# An antibody Fv against a bacterial DUF4160 domain-containing protein

The starting design was an antibody Fv modelled against a bacterial DUF4160 domain-containing protein, with loops from both variable domains resting on the target. The structures were computed, and each outcome describes a predicted shift in binding, with no measurement behind it.

Target sequence: MHEISLFYGIRITMNWNEHNQLHFHVSYADYKATVLIQESRIDKGYIPNRQLKLVLAWCEIHRDELMQNWELSRQDKPLNCINPLI

Starting design: VH: EVQLVQSGAEVKKPGESLKISCKGSGYTDTLPPIGWVRQMPGKGLEWMGDIMPLDSDTTYSEKFKVQVTISADKSISTAYLQWSSLKASDTAMYYCARRNSAKETGTVPFFEYWGQGTLVTVSS VL: DIVMTQTPLSLSVTPGQPASISCRSSQSLDDDDGDNSLHWYLQKPGQSPQLLIYKASNRASGVPDRFSGSGSGTDFTLKISRVEAEDVGVYYCSQLIQNIITFGQGTKVEIK

Folding the sequences together gives this model.
């Protein structure tokens, strides 16, 4: 897992997987989930609703950077850090 | 020993308000989410919504989001389910349930501990 | 749409015989780690629901090993290897999709 952002205790990581749609991983405390980049919605797992709203807002703002990182991860290249939600 | 104790049975008329409670005890950890589940007479279970007691963050089932209010008072470890105007169709058993400890099973909620239920009867 | 379908809705079993209950979700419940959001509950007559199986195959504390869960993707099964009188009740599966919890319709298990 490669950390690409961190805000309000929410950690964003990415790891390409041939079986998944374009997504990133989210963790907050002991919770974890995946979020679909293009759909900007939770896919699998669970995080609390307040943190989910923050993640989805951040995803909407940074969709292009997330898409770039997903392609870099597919190629096993270093990922770019993305600005946290302010 | 985790316990969830719900307020007693209620007999109400249509149009009346109601607030039922679910008090937790026996916790040794952070306060986990409390969910509410409806069971209409002779019917199955329906998830209504959950609340995180510490910050009152709530999630509602689409079916129930305009029908009830879920709230909590973290100082007394109590969650509430509230109607502003009851209907006869609100007659049901209402359960509260506490989800699993996130540190052990962390990713998805399931309801590990359940209250005894509160029977609400709404009739003319 | 988010739907959870449970079959059969009713099951009458001779004591000591096996029983099998199926749940089907409208979309895959699997995550990247091989876990899922499929859980099973039993509501015995006159009682609150109780957890039986979490994450498809994990028995909750105190649940006898005659109960087992299996499945992945959209199709899941609860099996009781030998039904006993104390197993009577209504069995519910549940899923989590987009932070929304949905129960199956329930399967009433009776002894004949």

Residues are numbered sequentially along each chain, without an antibody numbering scheme. Binder residues are marked heavy or light, and all others belong to the target.

Target Y46 lay between the two chains, against heavy R99 and P109 of CDR-H3 and light L96 and N99 of CDR-L3. CDR-H2 covered the adjoining P48 and the helix beginning at N49 and R50, while CDR-H3 also reached Y31 and K32. CDR-L1 met H25, K32 and K44, and light Q98 rested on the strand residues R41 and I42. Each trial introduced a mutation into the best design so far, termed the template, and was compared with it.

## The Y46 loop and the Y31 patch

The first trial, light N99→Y in CDR-L3, ranked far lower than the starting design. The asparagine had packed against target Y46 and hydrogen-bonded to the backbone of I47, whereas the tyrosine variant could not be placed on the target with confidence. A bulky ring probably could not approach this loop as a short amide did.

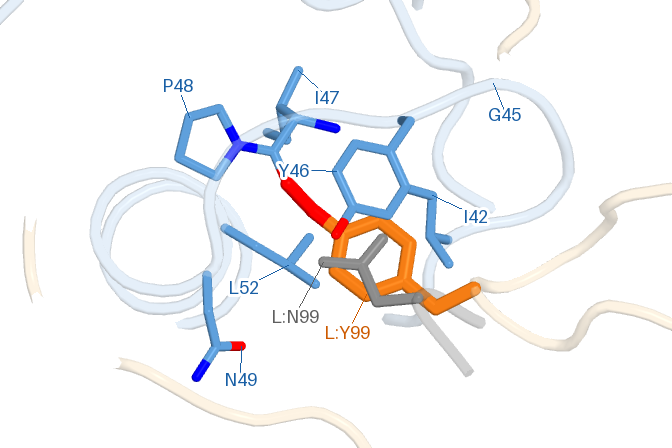
Light N99→Y near target Y46, I47 and P48, with the old side chain in gray, the new one in orange and target residues in blue. Here and below, any dashes link polar atoms that lie close in one sampled model; a bond that most other predictions lack is treated as absent in the text.

Heavy P32→I, in CDR-H1, outperformed the starting design in silico and became the template. The proline had made no steady contact, and the isoleucine only grazed target Y31. Its neighbour, heavy L31, however, now packed against Y28 and Y31 and hydrogen-bonded to Y31 through its own backbone, suggesting that removing the proline let the loop settle onto this aromatic patch. The gain came although heavy R99 lost its packing and hydrogen bond with Y46, and heavy D57 its bond to the N49 backbone.

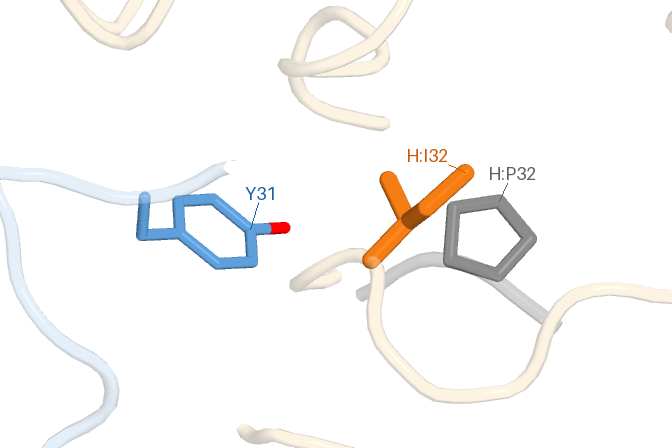
Heavy P32→I beside target Y31.

With light L96→T in CDR-L3, the design ranked far lower. In the template the leucine only brushed target G45, yet the threonine variant had no reliable binding mode. So slight a contact does not explain the loss, although the leucine may have supported the surrounding loops.

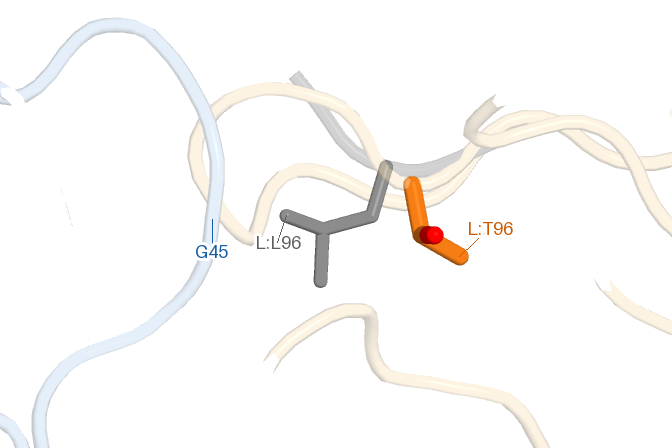
Light L96→T near target G45, with the variant laid onto the template's pose.

## The N49 helix and the preceding strand and loop

Heavy D57→L, in CDR-H2, underperformed by a wide margin in silico. The aspartate had packed against target N49 and R50, hydrogen-bonded to N49 and the R50 backbone, and formed a salt bridge with K53. With leucine, the modelled pose became uncertain. A carboxylate suits the exposed backbone amides at the start of a helix, and a hydrocarbon of similar size presumably could not stand in for it.

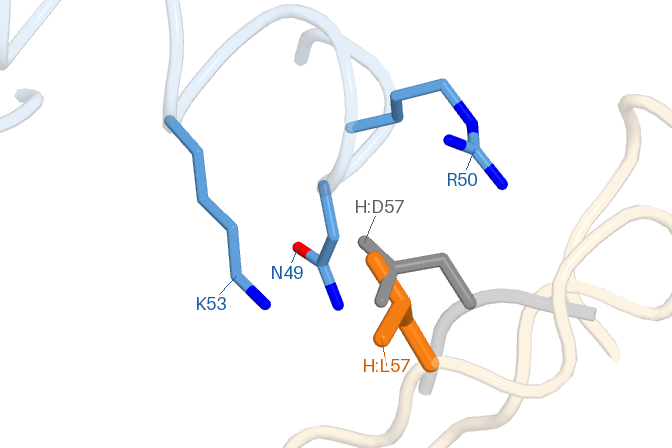
Heavy D57→L with target N49, R50 and K53.

The CDR-L3 mutation light Q98→R ranked far below the template. Glutamine had lain against target R41 and I42, and no dependable complex was predicted with arginine. Repulsion from R41 is a plausible cause, as is the extra length of the side chain.

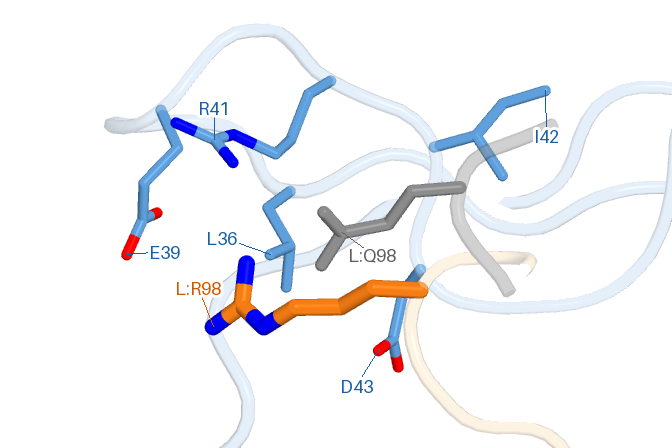
Light Q98→R beside target R41, I42 and D43.

Light N99→K also ranked far lower. In this template the asparagine packed against target Y46, while the lysine variant found no well-defined position on the target. Together with the tyrosine result, this suggested a site suited to a compact, neutral side chain.

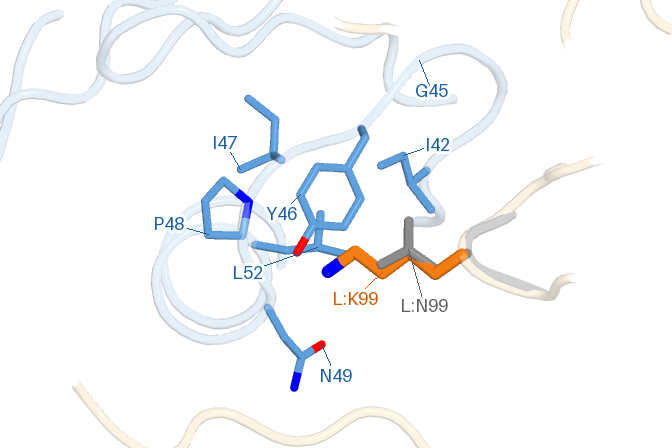
Light N99→K near target Y46, I47 and P48, superimposed on the template's pose.

Heavy M52→V, in CDR-H2, strongly underperformed the template in silico. Methionine had packed against target P48, but valine made only glancing contact with P48 and Y46. Heavy D57 lost its salt bridge to K53, although it regained its bond to the N49 backbone and heavy R99 again packed against Y46. The short, branched valine probably lacked the reach to cover the proline ring.

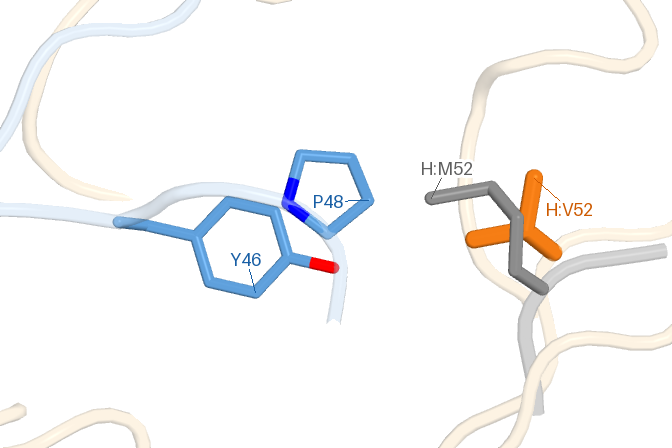
Heavy M52→V with target Y46 and P48.

The trial of light Q98→W produced a design that ranked far lower. Where glutamine had touched target R41 and I42, tryptophan lay against L36, R41 and D43, with a hydrogen bond between its backbone and that of D43. Across the interface, heavy L31 lost its packing with Y28, and heavy D55 with R50. Accommodating the large ring may have shifted the Fv, buying local contacts at the heavy chain's expense.

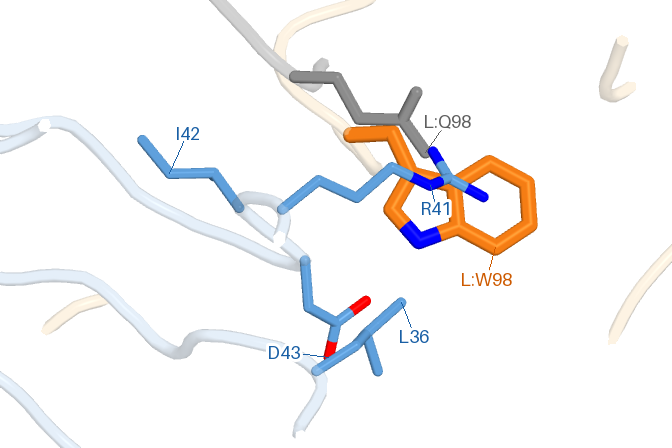
Light Q98→W among target L36, R41, I42 and D43.

## The heavy-chain loops at K32, N49 and Y31

Heavy T107→S, in CDR-H3, ranked higher and was carried forward alongside heavy P32→I. Serine kept the threonine's packing against target Y31 and K32 and added hydrogen bonds to the backbones of K32 and Y46. Both side chains carry a hydroxyl, but losing the methyl group probably allowed it to turn toward the target's main chain.

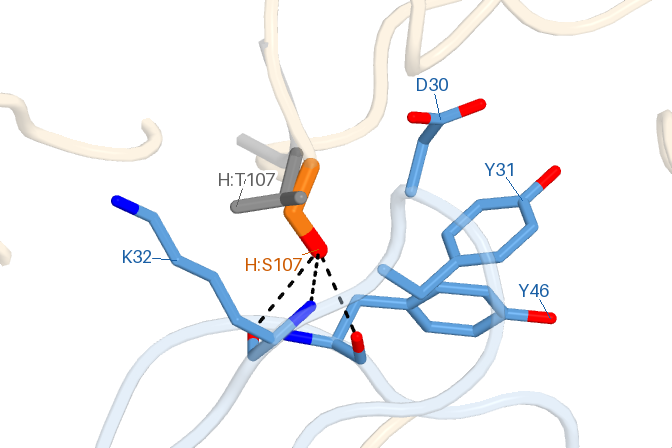
Heavy T107→S with target D30, Y31, K32 and Y46.

Against this new template, heavy D57→K ranked far lower. The aspartate had retained its hydrogen bonds at target N49 and R50 and its salt bridge to K53, whereas the lysine variant could not be positioned reliably. Reversing the charge probably sacrificed those interactions and added repulsion from R50 and K53.

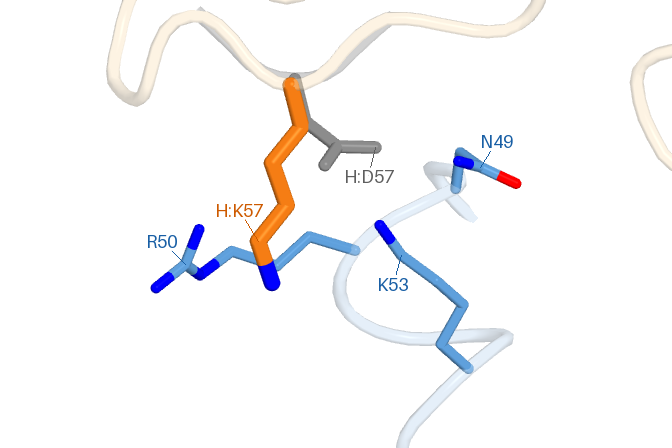
Heavy D57→K near target N49, R50 and K53, laid onto the template's pose.

Heavy S107→L underperformed severely in silico. Serine had fitted against target Y31 and K32 while bonding to the K32 and Y46 backbones, and its replacement left the complex poorly defined. Leucine has no side-chain group for such bonds, and its branched bulk may have crowded the site.

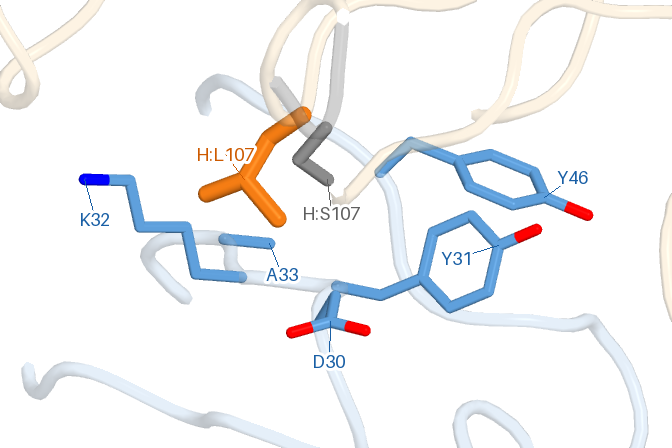
Heavy S107→L near target Y31, K32 and Y46, overlaid on the template's pose.

Heavy T59→S, in CDR-H2, ranked about level with the template, which was retained. Either side chain only skimmed target N49, so the methyl group appeared to matter little. Elsewhere, light D32 came close to the like-charged E18 without an evident net cost.

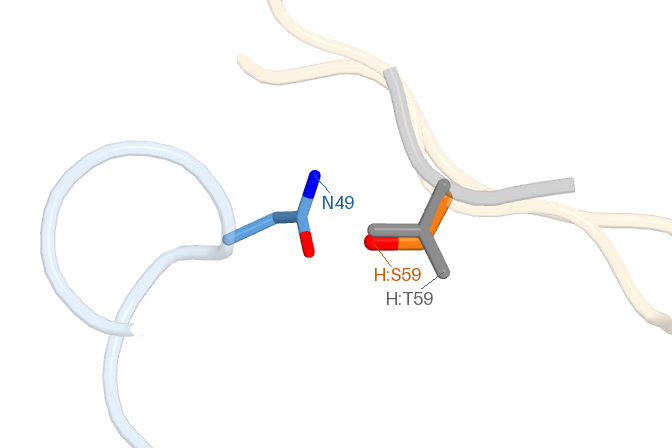
Heavy T59→S beside target N49.

The ranking was also essentially unchanged by heavy L31→F in CDR-H1, and the mutation was not kept. Phenylalanine preserved the packing with target Y28 and Y31 and the backbone hydrogen bond to Y31, and it also reached P48. Light D32 gained a hydrogen bond to H25, light I97 packed against K44, and light Q98 bonded backbone to backbone with D43. In exchange, heavy S107 lost its bond to the K32 backbone, light Q98 its packing with I42, and light N99 its packing with Y46. The gains and losses apparently cancelled.

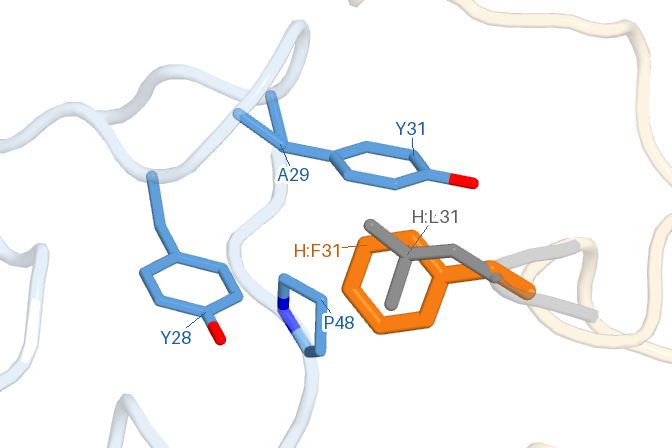
Heavy L31→F with target Y28, A29, Y31 and P48.

Heavy S107→Y ranked lower than the template. Tyrosine packed against target K32 and G45, but gave up serine's contact with Y31 and its hydrogen bonds to the target backbone, which probably accounts for the decline. The penalty was milder than with the smaller leucine, so size alone did not order the variants at this position.

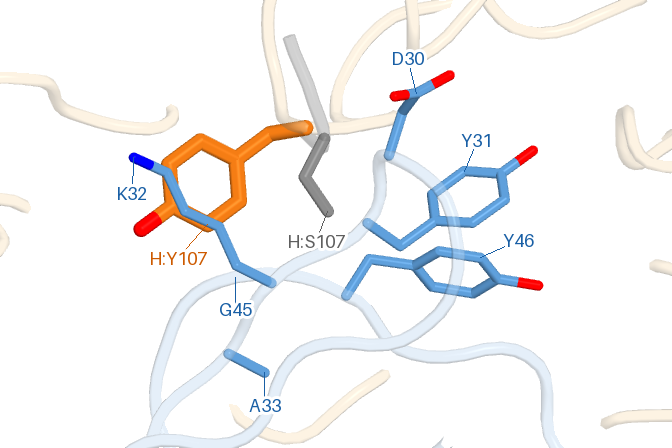
Heavy S107→Y among target Y31, K32, G45 and Y46.

## The heavy chain around R50 and Y46

With heavy D57→P, the design ranked far below the template. No trustworthy pose replaced the one in which aspartate had engaged target N49, R50 and K53. Proline may have distorted CDR-H2, but since leucine and lysine fared similarly, the missing carboxylate is the simplest shared explanation.

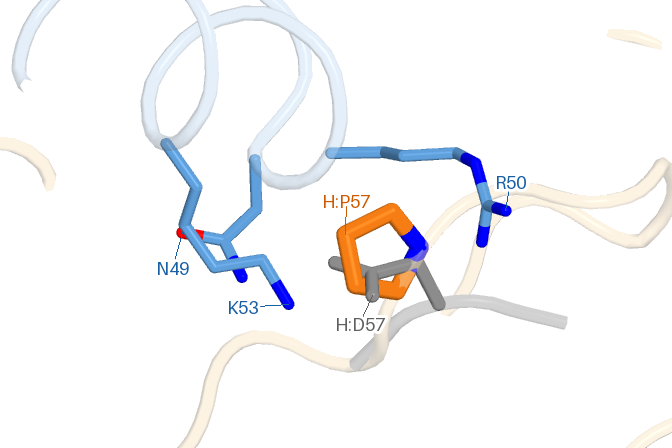
Heavy D57→P near target N49, R50 and K53, placed on the template's pose.

Heavy R99→H, at the base of CDR-H3, outperformed the template in silico and was adopted. Arginine had been only marginally in contact with target Y46, and the same held for histidine, so the contacts do not account for the gain. A shorter, mostly neutral side chain may have sat more comfortably beneath the loop or near this largely basic surface.

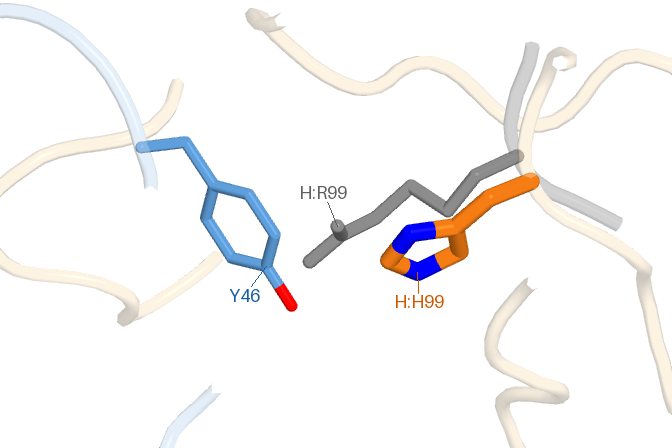
Heavy R99→H beside target Y46.

Heavy D55→Y, in CDR-H2, ranked far lower than the updated template. Tyrosine packed against target R50, as aspartate had, and added a hydrogen bond to Y28. However, heavy D57 exchanged its hydrogen bond with the N49 side chain for one with that residue's backbone, and heavy S107 lost its bond to the K32 backbone. Light D32 packed against H25 and approached the like-charged E18. These shifts, along with the removal of a negative charge near R50, may have outweighed the new bond.

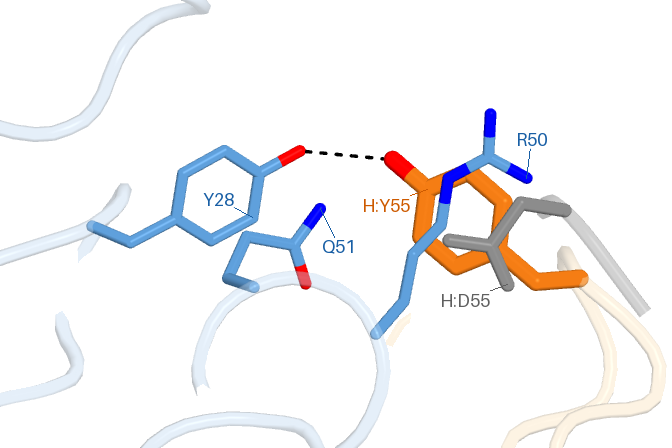
Heavy D55→Y with target Y28, R50 and Q51.

## The interface as a whole

The best design combined heavy P32→I + T107→S + R99→H with an unchanged light chain. It ranked far higher than the starting design, and its interface was predicted with confidence.

Final design: VH: EVQLVQSGAEVKKPGESLKISCKGSGYTDTLIPIGWVRQMPGKGLEWMGDIMPLDSDTTYSEKFKVQVTISADKSISTAYLQWSSLKASDTAMYYCARHNSAKETGSVPFFEYWGQGTLVTVSS VL: DIVMTQTPLSLSVTPGQPASISCRSSQSLDDDDGDNSLHWYLQKPGQSPQLLIYKASNRASGVPDRFSGSGSGTDFTLKISRVEAEDVGVYYCSQLIQNIITFGQGTKVEIK

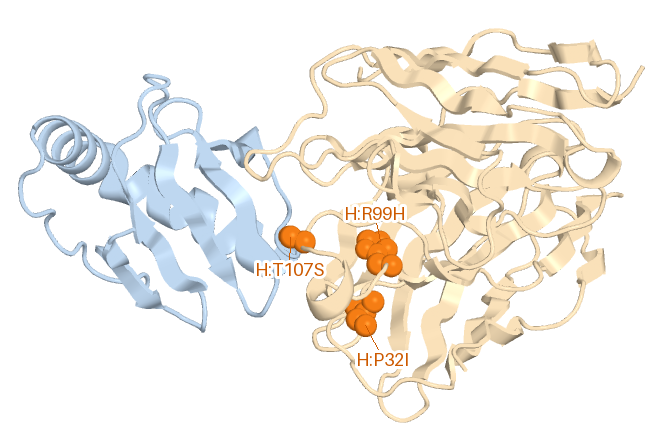
The final complex, with the target in pale blue, the binder in pale orange and side chains that differ from the start as orange spheres.

At the target's N49–K53 helix, the predictions favored short acidic side chains: aspartate at heavy 57 and, on the evidence of a single substitution, at heavy 55. Along the Y46–P48 loop they favored a long, flexible methionine at heavy 52, a hydrophobic leucine at light 96 and a compact asparagine at light 99, with a neutral glutamine at light 98 beside I42. The backbones of K32 and Y46 were best served by the small hydroxyl side chain of serine at heavy 107. The Y28 and Y31 patch accepted either leucine or phenylalanine at heavy 31. Isoleucine at heavy 32 and histidine at heavy 99 were preferred despite scarcely meeting the target, probably through indirect effects.

The predictions argued against removing the CDR-H2 aspartates, shortening the hydrophobic side chains at heavy 52 and light 96, placing basic or aromatic residues at light 98 and 99, and adding bulk at heavy 107. They gave no advantage to a larger side chain whose new contacts came with the loss of others across the interface.